# Designing an antibody against a charged helical site

Charged side chains on a protein surface are already well served by water. A binder that covers them must replace that water with suitable partners, while finding enough nonpolar surface to make the exchange worthwhile. This is the problem posed by our target, a bacterial HTH cro/C1-type domain-containing protein. The site comprises a helix rich in basic residues, a short loop and a second helix bearing acidic residues.

Target sequence: MPIDDLTALGQKMREARKGKSLTQQELSDLSHVSVKQIAKIEKGQMNPSFLILKALAKVLPISLDSLINPDVSPEDEGAGQMKMLYCSCPSEMRETLLHHTQETMKELTELSEKFETN

Starting antibody Fv: VH: EVQLLESGGGLVQPGGSLRLSCAASGFTSDDLTDSWVRQAPGKGLEWVSSIEYDGSSIYYADSVKGRFTISRDNSKNTLYLQMNSLRAEDTAVYYCARIDFSDKPDGGDMNVWGQGTTVTVSS VL: QAVLTQPASLSASPGASASLTCTLRSGINVGQYQIYWYQQKPGSPPQYLLRYLSDSLKQQGSGVPSRFSGSKDASANAGILLISGLQSEDEADYYCMIIYNSKWVFGGGTKLTVL

Computed backbone of the complex, before any changes:
């Protein structure tokens, strides 16, 4: 990777870590990535392997898409609320939850279209 | 041990400007965030602005965006807050505060506050 | 909707325990955030007490007595500051804080009265 890309990745990693109020040692404990590796990545001195990046992304809310495509808007709080509802739902009920959500979206879209044609 | 000391507060008319300073002494790392936090009389704590040690990331509260500018001079270990277009609602005690995210072997203080400096905006 | 909600006041007797809550807004999972706690006495700056992410990832502030402790109640989506063995000097305002989207977000504070 170019050196500028490693610096950009490191800066995004540091921001995500501090956004969760984690020290490098605390992130190391949660991700099982060594504190030395985390420090090097954040300083742009290491190109992390896919497995290292995957381990860090399980702890930090890092969007790999936003790193590649910086024009992509960040996920909003409403998307987070929907995820929490889905994940807190018992697994056997999740398909039903998705179905009701989809029907609600269809009804809202149909209502919006009728309002616009008036 | 880290100590923070604010200065530059005072009485100013609406629309005026002030520059606050926060002198830091003691240990410094490259993994810290410095902030300005204010407290209006009889009110709670309100975060104003934060800056990373290297100046790479700067954040502002919506209430001060476009009017206040945070900066730092690492050669002087000093944090600044330039406050322009001051309003009566900016009247508060202004604290500087630090969170140091570096790993400290003895578990030393990661969060330190200054004594505060008072800004009064009135006609 | 406030990001952090604290009760405005709490009273407890000397020697008893006080449990101060800091509730996160729906959609913000308390398990994902370090909860910072501060004590402020009248005329003084805030003083850092402790931070709590989990039992294995926590820190007591320098010189803060062990009778101050942090925890979380996941079912209530709340951080908790427990003060045991209450003393008259514990009468103060208590603030919680999280770093949320790179911004410092404070609760409204709880005034603890020791009667």
């Amino acid at each position: 990777m170019p050196i500028d890309d490693l610096t950009a990745l490191g800066q995004k990693m540091r921001e995500a870590r501090k956004g969760k109020s984690l020290t490098q040692q605390e992130l190391s404990d949660l991700s099982h990535v060594s504190v030395k590796q985390i420090a090097k990545i954040e300083k742009g001195q290491m190109n992390p392997s896919f497995l290292i990046l995957k381990a860090l992304a399980k702890v930090l809310p890092i969007s790999l898409d936003s790193l590649i495509n910086p024009d992509v808007s960040p996920e909003d709080e409403g998307a987070g609320q929907m995820k929490m509802l889905y994940c807190s739902c018992p697994s056997e009920m999740r398909e039903t939850l998705l179905h009701h959500t989809q029907e609600t979206m269809k009804e809202l879209t149909e209502l919006s279209e009728k309002f616009e044609t008036n | 041990e880290v100590q923070l000391l604010e200065s530059g507060g005072g009485l100013v008319q609406p629309g005026g400007s002030l520059r606050l300073s926060c002198a830091a002494s003691g240990f410094t790392s490259d993994d810290l965030t410095d902030s300005w936090v204010r407290q209006a009389p009889g009110k709670g704590l309100e975060w104003v602005s934060s800056i990373e040690y290297d100046g790479s990331s700067i954040y502002y509260a919506d209430s001060v965006k476009g009017r206040f500018t945070i900066s730092r001079d690492n050669s002087k270990n000093t944090l600044y807050l330039q406050m322009n277009s001051l309003r009566a609602e900016d009247t508060a005690v202004y604290y500087c505060a630090r969170i140091d995210f570096s790993d400290k072997p003895d578990g030393g203080d990661m969060n330190v506050w200054g004594q505060g400096t008072t800004v009064t905006v009135s006609s | 909707q406030a990001v952090l909600t604290q009760p405005a006041s709490l009273s407890a007797s000397p020697g008893a325990s006080a449990s101060l809550t800091c509730t996160l807004r729906s959609g913000i999972n308390v398990g994902q955030y370090q909860i910072y706690w501060y004590q402020q006495k009248p005329g003084s700056p805030p003083q850092y007490l402790l931070r709590y992410l989990s039992d294995s990832l926590k820190q007591q502030g320098s010189g803060v007595p062990s009778r101050f402790s942090g925890s979380k109640d996941a079912s209530a989506n709340a951080g908790i500051l427990l003060i045991s063995g209450l003393q008259s000097e514990d009468e103060a305002d208590y603030y919680c804080m999280i770093i949320y989207n790179s911004k410092w977000v404070f609760g409204g504070g709880t005034k603890l009265t020791v009667l």

All structures and effects on binding described here are computed predictions, not measurements. HC and LC mark the antibody's heavy and light chains, each numbered sequentially rather than by an antibody scheme.

On the target, the basic helix presents residues from Q11 to K20, the loop runs from S21 to T23, and the next helix presents E26, D29 and L30. Each trial is made from and compared with the template, the best design so far.

## 1. HC 101 and LC 51

The mutations are F to Y at HC position 101 and R to K at LC position 51. Predicted affinity is about the same, so the template stays.

In CDR-H3, HC F101 lies against target K18 and S21, and tyrosine extends that contact to L22 and T23. At the LC framework position, lysine preserves arginine's salt bridge to target E26. Elsewhere, LC Q32 gains a backbone hydrogen bond to target K20, while LC I99 loses its packing against G19. Retaining both the ring and the charge probably explains the even result.

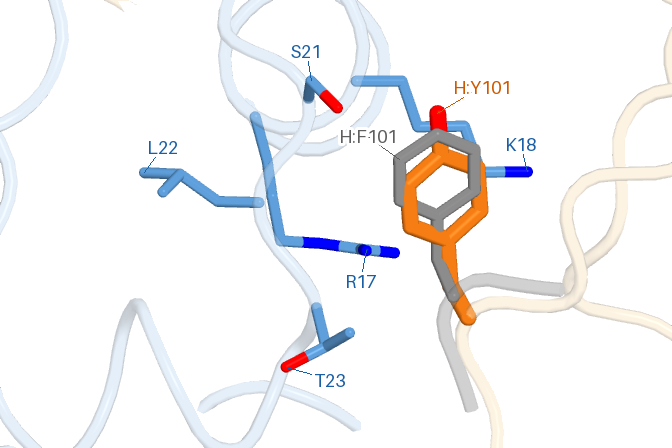
F to Y at HC position 101 near target K18, S21, L22 and T23, with the old binder laid onto the new pose (old side chain gray, new orange, target blue). Each close-up shows one of several predicted models, with close polar atoms joined by dashes; a bond that most other predictions lack is treated as absent in the text.

## 2. HC 54 and LC 51

Combining D to I at HC position 54 with R to Y at LC position 51 gives a far poorer predicted binder, which is set aside.

In the template, HC D54 only grazes target R14, whereas LC R51 pairs with target E26. The variant cannot be placed reliably, so its contacts are unknown. Tyrosine cannot form the salt bridge, a plausible cost, but the HC mutation may contribute too.

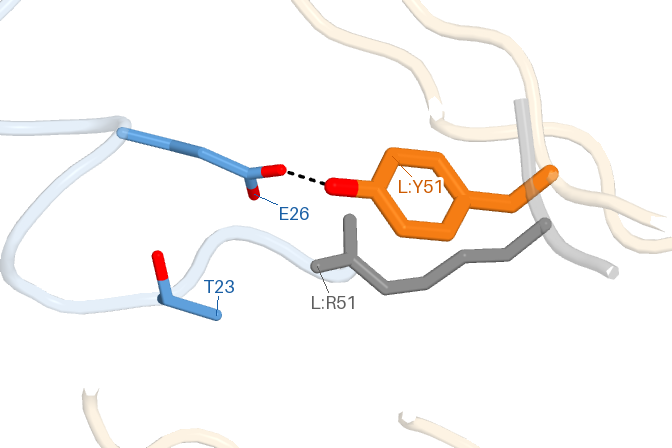
R to Y at LC position 51, with target T23 and E26.

## 3. LC 99

Changing I to S at LC position 99 leaves predicted affinity essentially unchanged, and the template is retained.

Both side chains rest against target G19 from CDR-L3. Glycine leaves the helix backbone exposed, and covering it from this position apparently does not require a large hydrophobic group.

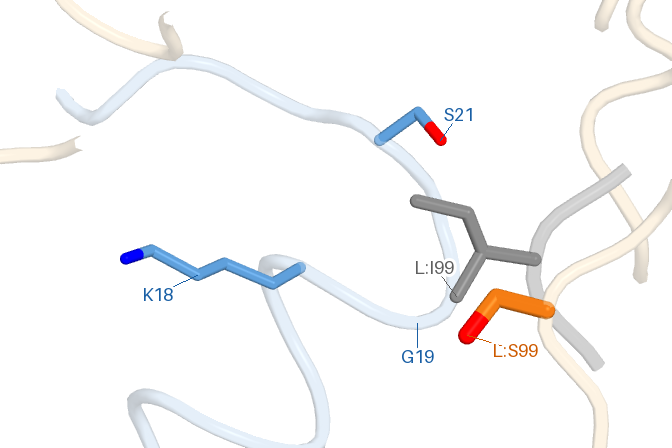
I to S at LC position 99, with target K18, G19 and S21.

## 4. HC 31 and HC 59

Together, D to F at HC position 31 and Y to W at HC position 59 are predicted to impair binding severely. Neither is kept.

HC D31, in CDR-H1, forms salt bridges with target R14, R17 and K18, although the like-charged E42 is close. HC Y59 has only marginal contact with target E15. No dependable pose emerges for the variant. Depriving a basic cluster of its carboxylate partner is a likely cause, though the bulkier tryptophan cannot be excluded.

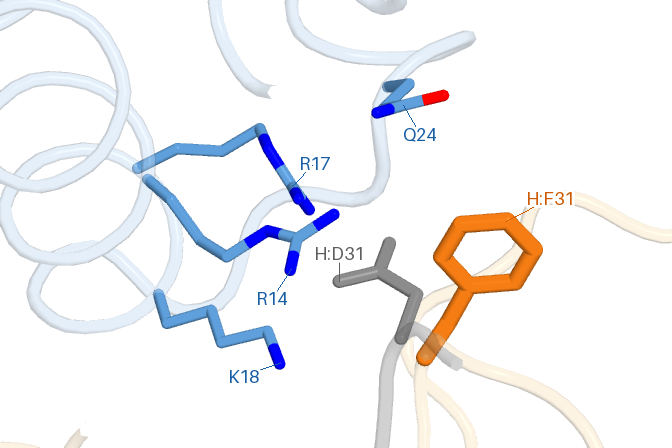
D to F at HC position 31 near target R14, R17 and K18, with the variant laid onto the earlier design's pose.

## 5. LC 26 and LC 27

With S to N at LC position 26 and G to N at LC position 27, predicted binding holds level. The template stands.

The backbone hydrogen bond from LC S26 to target Q81 gives way to one from the asparagine. LC N27 packs against target E77 and Q81, which glycine hardly reached, while LC I99 loses contact with G19. Extra contact outside the main site seems to bring no net benefit.

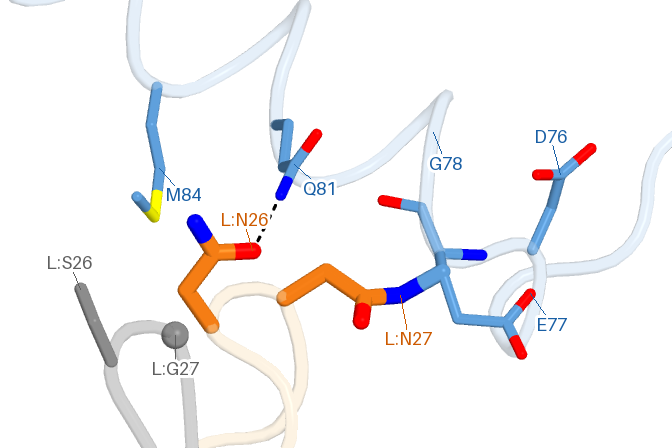
S to N at LC position 26 and G to N at LC position 27, with target E77, Q81 and M84.

## 6. LC 28

The mutation I to K at LC position 28 makes little difference to predicted affinity and is not adopted.

Isoleucine lies against target E77. Lysine merely brushes M84 and forms no salt bridge with the glutamate. The original packing therefore looks dispensable, and placing a positive charge near an acid does not guarantee that they pair.

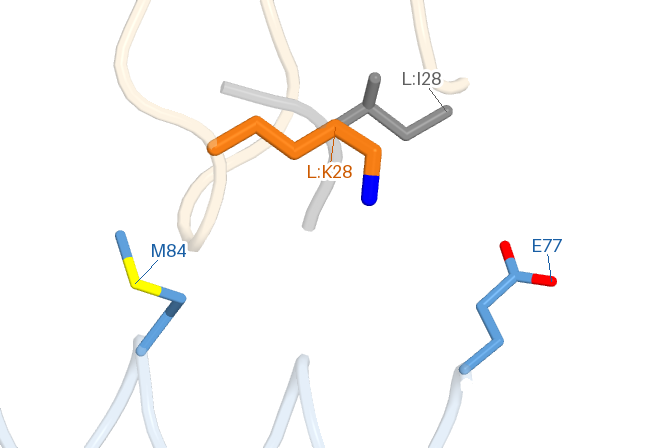
I to K at LC position 28, with target E77 and M84.

## 7. HC 57 and LC 102

Combining S to F at HC position 57 with S to Y at LC position 102 gives a far better predicted binder, which becomes the template.

Both serines scarcely reach the basic helix. Now HC F57, in CDR-H2, covers target Q11 and E15, and LC Y102, in CDR-L3, covers E15 and G19. HC E52 also gains a salt bridge to target R14. Even polar residues such as glutamine and glutamate have methylene groups on which a ring can rest. The aromatics probably fill space the serines left open, but their contributions cannot be separated.

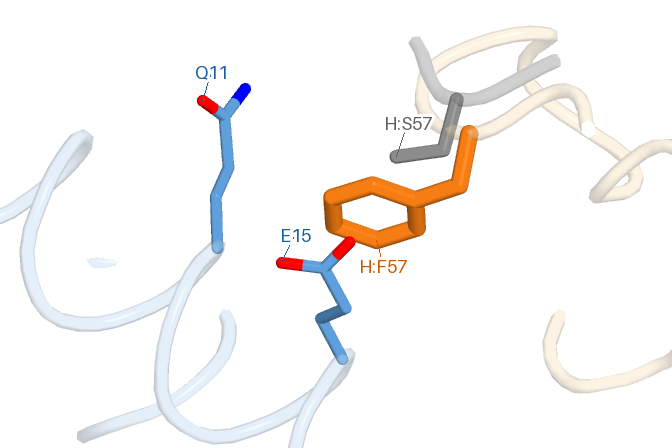
S to F at HC position 57, with target Q11 and E15.

## 8. LC 34

After Q to N at LC position 34, predicted affinity is lower, so the template is unchanged.

The CDR-L1 glutamine packs against target S21 and hydrogen-bonds to its backbone and to E26. Asparagine, one methylene shorter, keeps the S21 interactions but no longer bonds to E26. One reading is that an amide here is costly to remove from water unless it is well supplied with partners.

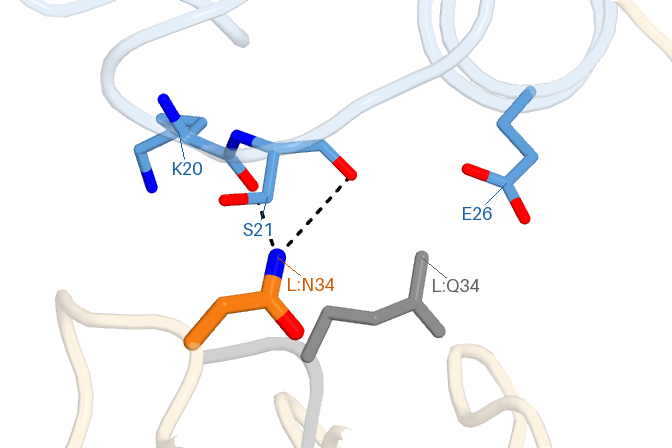
Q to N at LC position 34, with target K20, S21 and E26.

## 9. LC 34

With Q to V at LC position 34, predicted affinity is higher. This variant is the new template.

Valine keeps the packing against target S21 and gives up glutamine's hydrogen bonds. LC R51 now bonds to the S21 backbone, and LC L57 loses contact with target D29. A bond from this position to target E26 is evidently not essential. Unlike asparagine, valine has no polar group to satisfy, and it may leave room for the arginine to approach the loop.

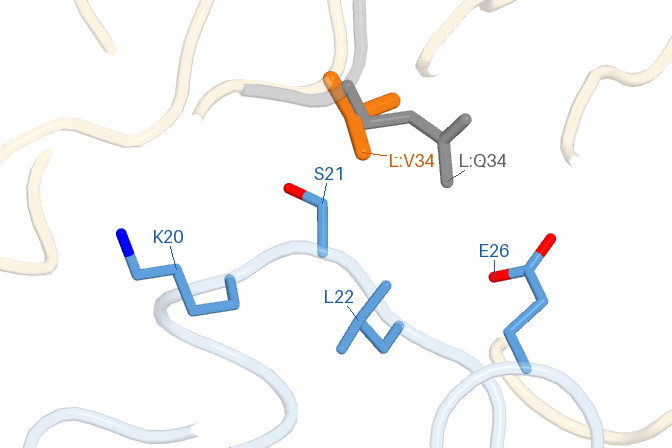
Q to V at LC position 34, with target K20, S21, L22 and E26.

## 10. HC 32 and LC 57

The pair L to I at HC position 32 and L to I at LC position 57 is predicted to improve binding. Both enter the template.

HC L32 only skims target K18, whereas isoleucine makes a backbone hydrogen bond to it, as HC D31 now does too. LC I57 lies on target E26 and L30, just as leucine did. LC Y36 gains a hydrogen bond to target S21, and HC E52 loses its bridge to R14. Isoleucine branches closer to the backbone and may subtly reposition the loops, although neither mutation can be credited alone.

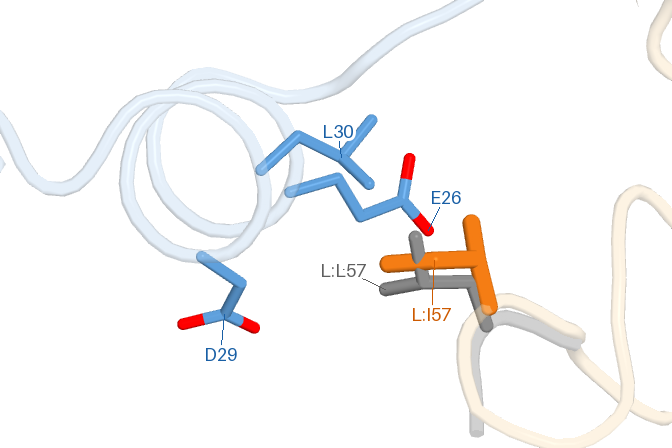
L to I at LC position 57, with target E26, D29 and L30.

## 11. HC 57 and HC 101

This trial makes F to G at HC position 57 and F to Y at HC position 101. Predicted affinity is much lower, and the template stays.

Glycine gives up the ring's packing on target Q11 and E15. HC Y101 retains contact with target K18, S21 and L22 and adds a hydrogen bond to the K18 backbone. Meanwhile, K18 loses its backbone bond from HC D31 and its packing with HC E52, and S21 loses its bond from LC Y36. Since tyrosine was tolerated in trial 1, the missing ring is the likelier cause.

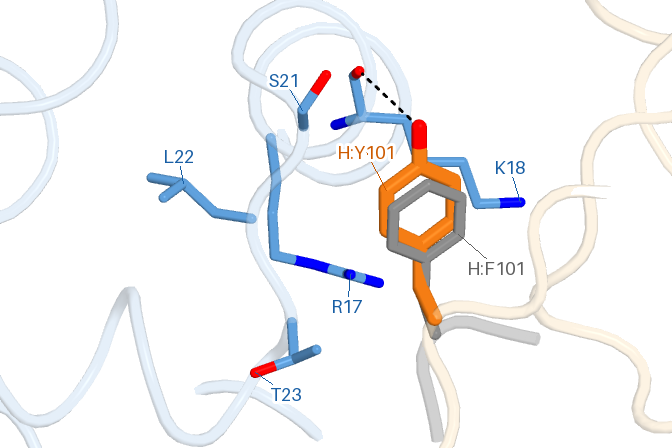
F to Y at HC position 101, with target K18, S21 and L22.

## 12. HC 52 and LC 99

Pairing E to V at HC position 52 with I to L at LC position 99 yields a comparable predicted binder, which is not carried forward.

Valine forfeits glutamate's packing and salt bridge with target K18, and leucine sits only loosely by G19. HC D31 also loses its backbone bond to K18. In return, LC Q32 makes a backbone hydrogen bond to target K20 and LC Y102 reaches A16. Either these gains compensate or the lost contacts contribute little.

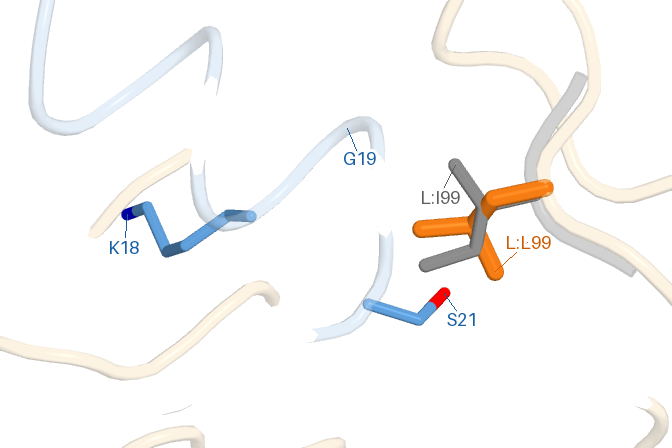
I to L at LC position 99, with target K18, G19 and S21.

## 13. HC 30 and LC 57

The mutations D to W at HC position 30 and I to K at LC position 57 are predicted to impair binding and are dropped.

HC D30 has no persistent contact in this template, and tryptophan only grazes target R14 and K43. LC K57 keeps contact with target E26 and forms a salt bridge with D29, but leaves L30. The bond between LC Y36 and target S21 also disappears. An exposed ion pair may be poor compensation for hydrophobic packing, though the tryptophan could share responsibility.

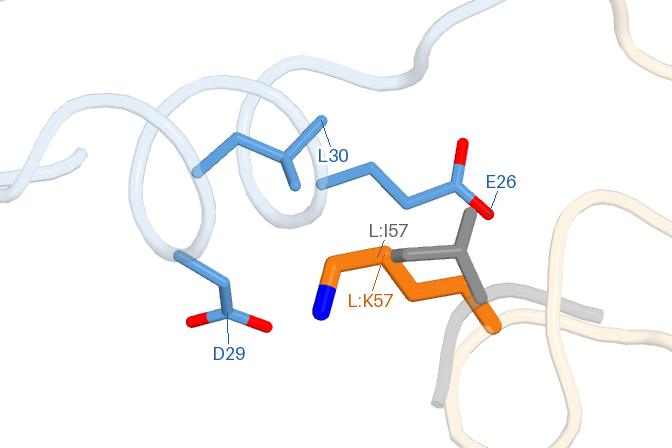
I to K at LC position 57, with target E26, D29 and L30.

## 14. HC 31 and LC 51

With D to K at HC position 31 and R to V at LC position 51, the design is a much poorer predicted binder. The template is retained.

In the template, HC D31 pairs with target R17 and K18, while LC R51 engages E26 and the S21 backbone. The variant has no trustworthy modelled pose. Lysine would face like charges, and valine can replace neither of arginine's interactions, so either mutation could account for the loss.

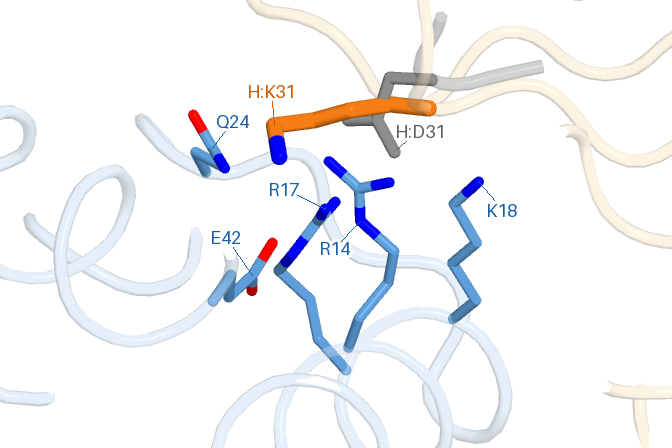
D to K at HC position 31 near target R14, R17 and K18, with the variant laid onto the earlier design's pose.

## 15. HC 101 and LC 36

Here F to V at HC position 101 accompanies Y to G at LC position 36. Predicted affinity is far lower, so neither is kept.

Valine touches target S21 and T23 but loses phenylalanine's packing on K18 and L22. Glycine loses tyrosine's packing and hydrogen bond at S21. Target K18 trades its bond with HC I32 for one with HC T33 and a salt bridge with HC D100, while HC D31 approaches the like-charged target E42. The new polar contacts apparently cannot replace the rings around the loop.

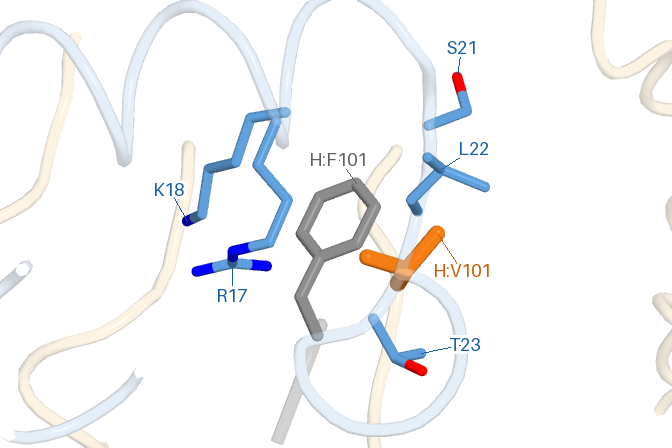
F to V at HC position 101, with target K18, S21, L22 and T23.

## 16. HC 110 and LC 32

Making M to I at HC position 110 and Q to E at LC position 32 leaves predicted affinity about where it was. The template stands.

The methionine's faint contact with target T23 vanishes. Glutamate, like glutamine, hardly reaches target K20 and forms no salt bridge. Both positions appear peripheral. LC Y36 also loses its hydrogen bond to target S21, suggesting that this bond alone is not decisive.

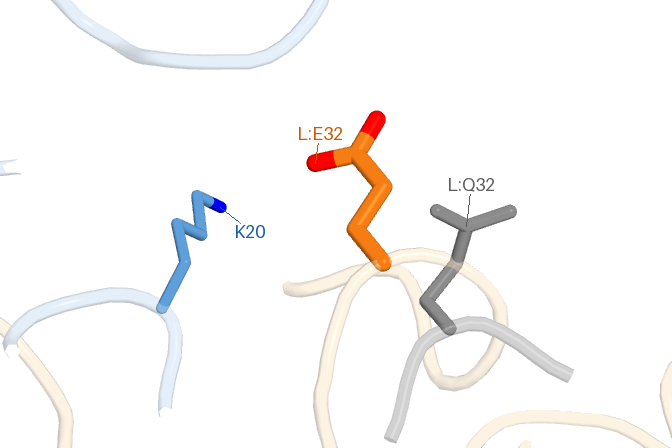
Q to E at LC position 32, with target K20.

## What this target wants from a binder

The best design of the series comes from trial 10: VH: EVQLLESGGGLVQPGGSLRLSCAASGFTSDDITDSWVRQAPGKGLEWVSSIEYDGSFIYYADSVKGRFTISRDNSKNTLYLQMNSLRAEDTAVYYCARIDFSDKPDGGDMNVWGQGTTVTVSS VL: QAVLTQPASLSASPGASASLTCTLRSGINVGQYVIYWYQQKPGSPPQYLLRYLSDSIKQQGSGVPSRFSGSKDASANAGILLISGLQSEDEADYYCMIIYNYKWVFGGGTKLTVL

It differs from the start by carrying HC I32 and F57 and LC V34, I57 and Y102. It is a far better predicted binder, with a confidently modelled interface.

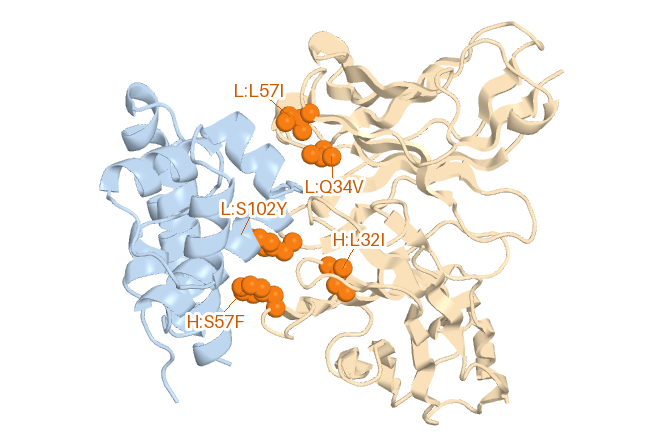
The final complex, with the target pale blue, the binder pale orange and side chains that differ from the start as orange spheres.

The predictions favor an opposite charge facing each helix: acidic HC D31 for target R17 and K18, and a basic residue at LC 51 for target E26. They also favor broad aromatic cover. HC F57, HC Y59 and LC Y102 lie over the target's Q11, E15 and G19 patch, while HC F101 and LC Y36 meet the loop around S21.

Branched aliphatic residues complete the preferred design, with LC V34 against target S21, LC I57 against E26 and L30, and HC I32 offering its backbone to K18. Of the retained mutations, only the valine was tested alone. LC 26 to 28, LC 32, LC 99, HC 52 and HC 110 tolerate the substitutions tried.

The predictions disfavor designs that remove or reverse the charges at HC 31 and LC 51, shrink the interface rings, put asparagine at LC 34, or trade packing on target L30 for a salt bridge. Most of this evidence comes from paired mutations, so the overall pattern is firmer than the role of any single residue.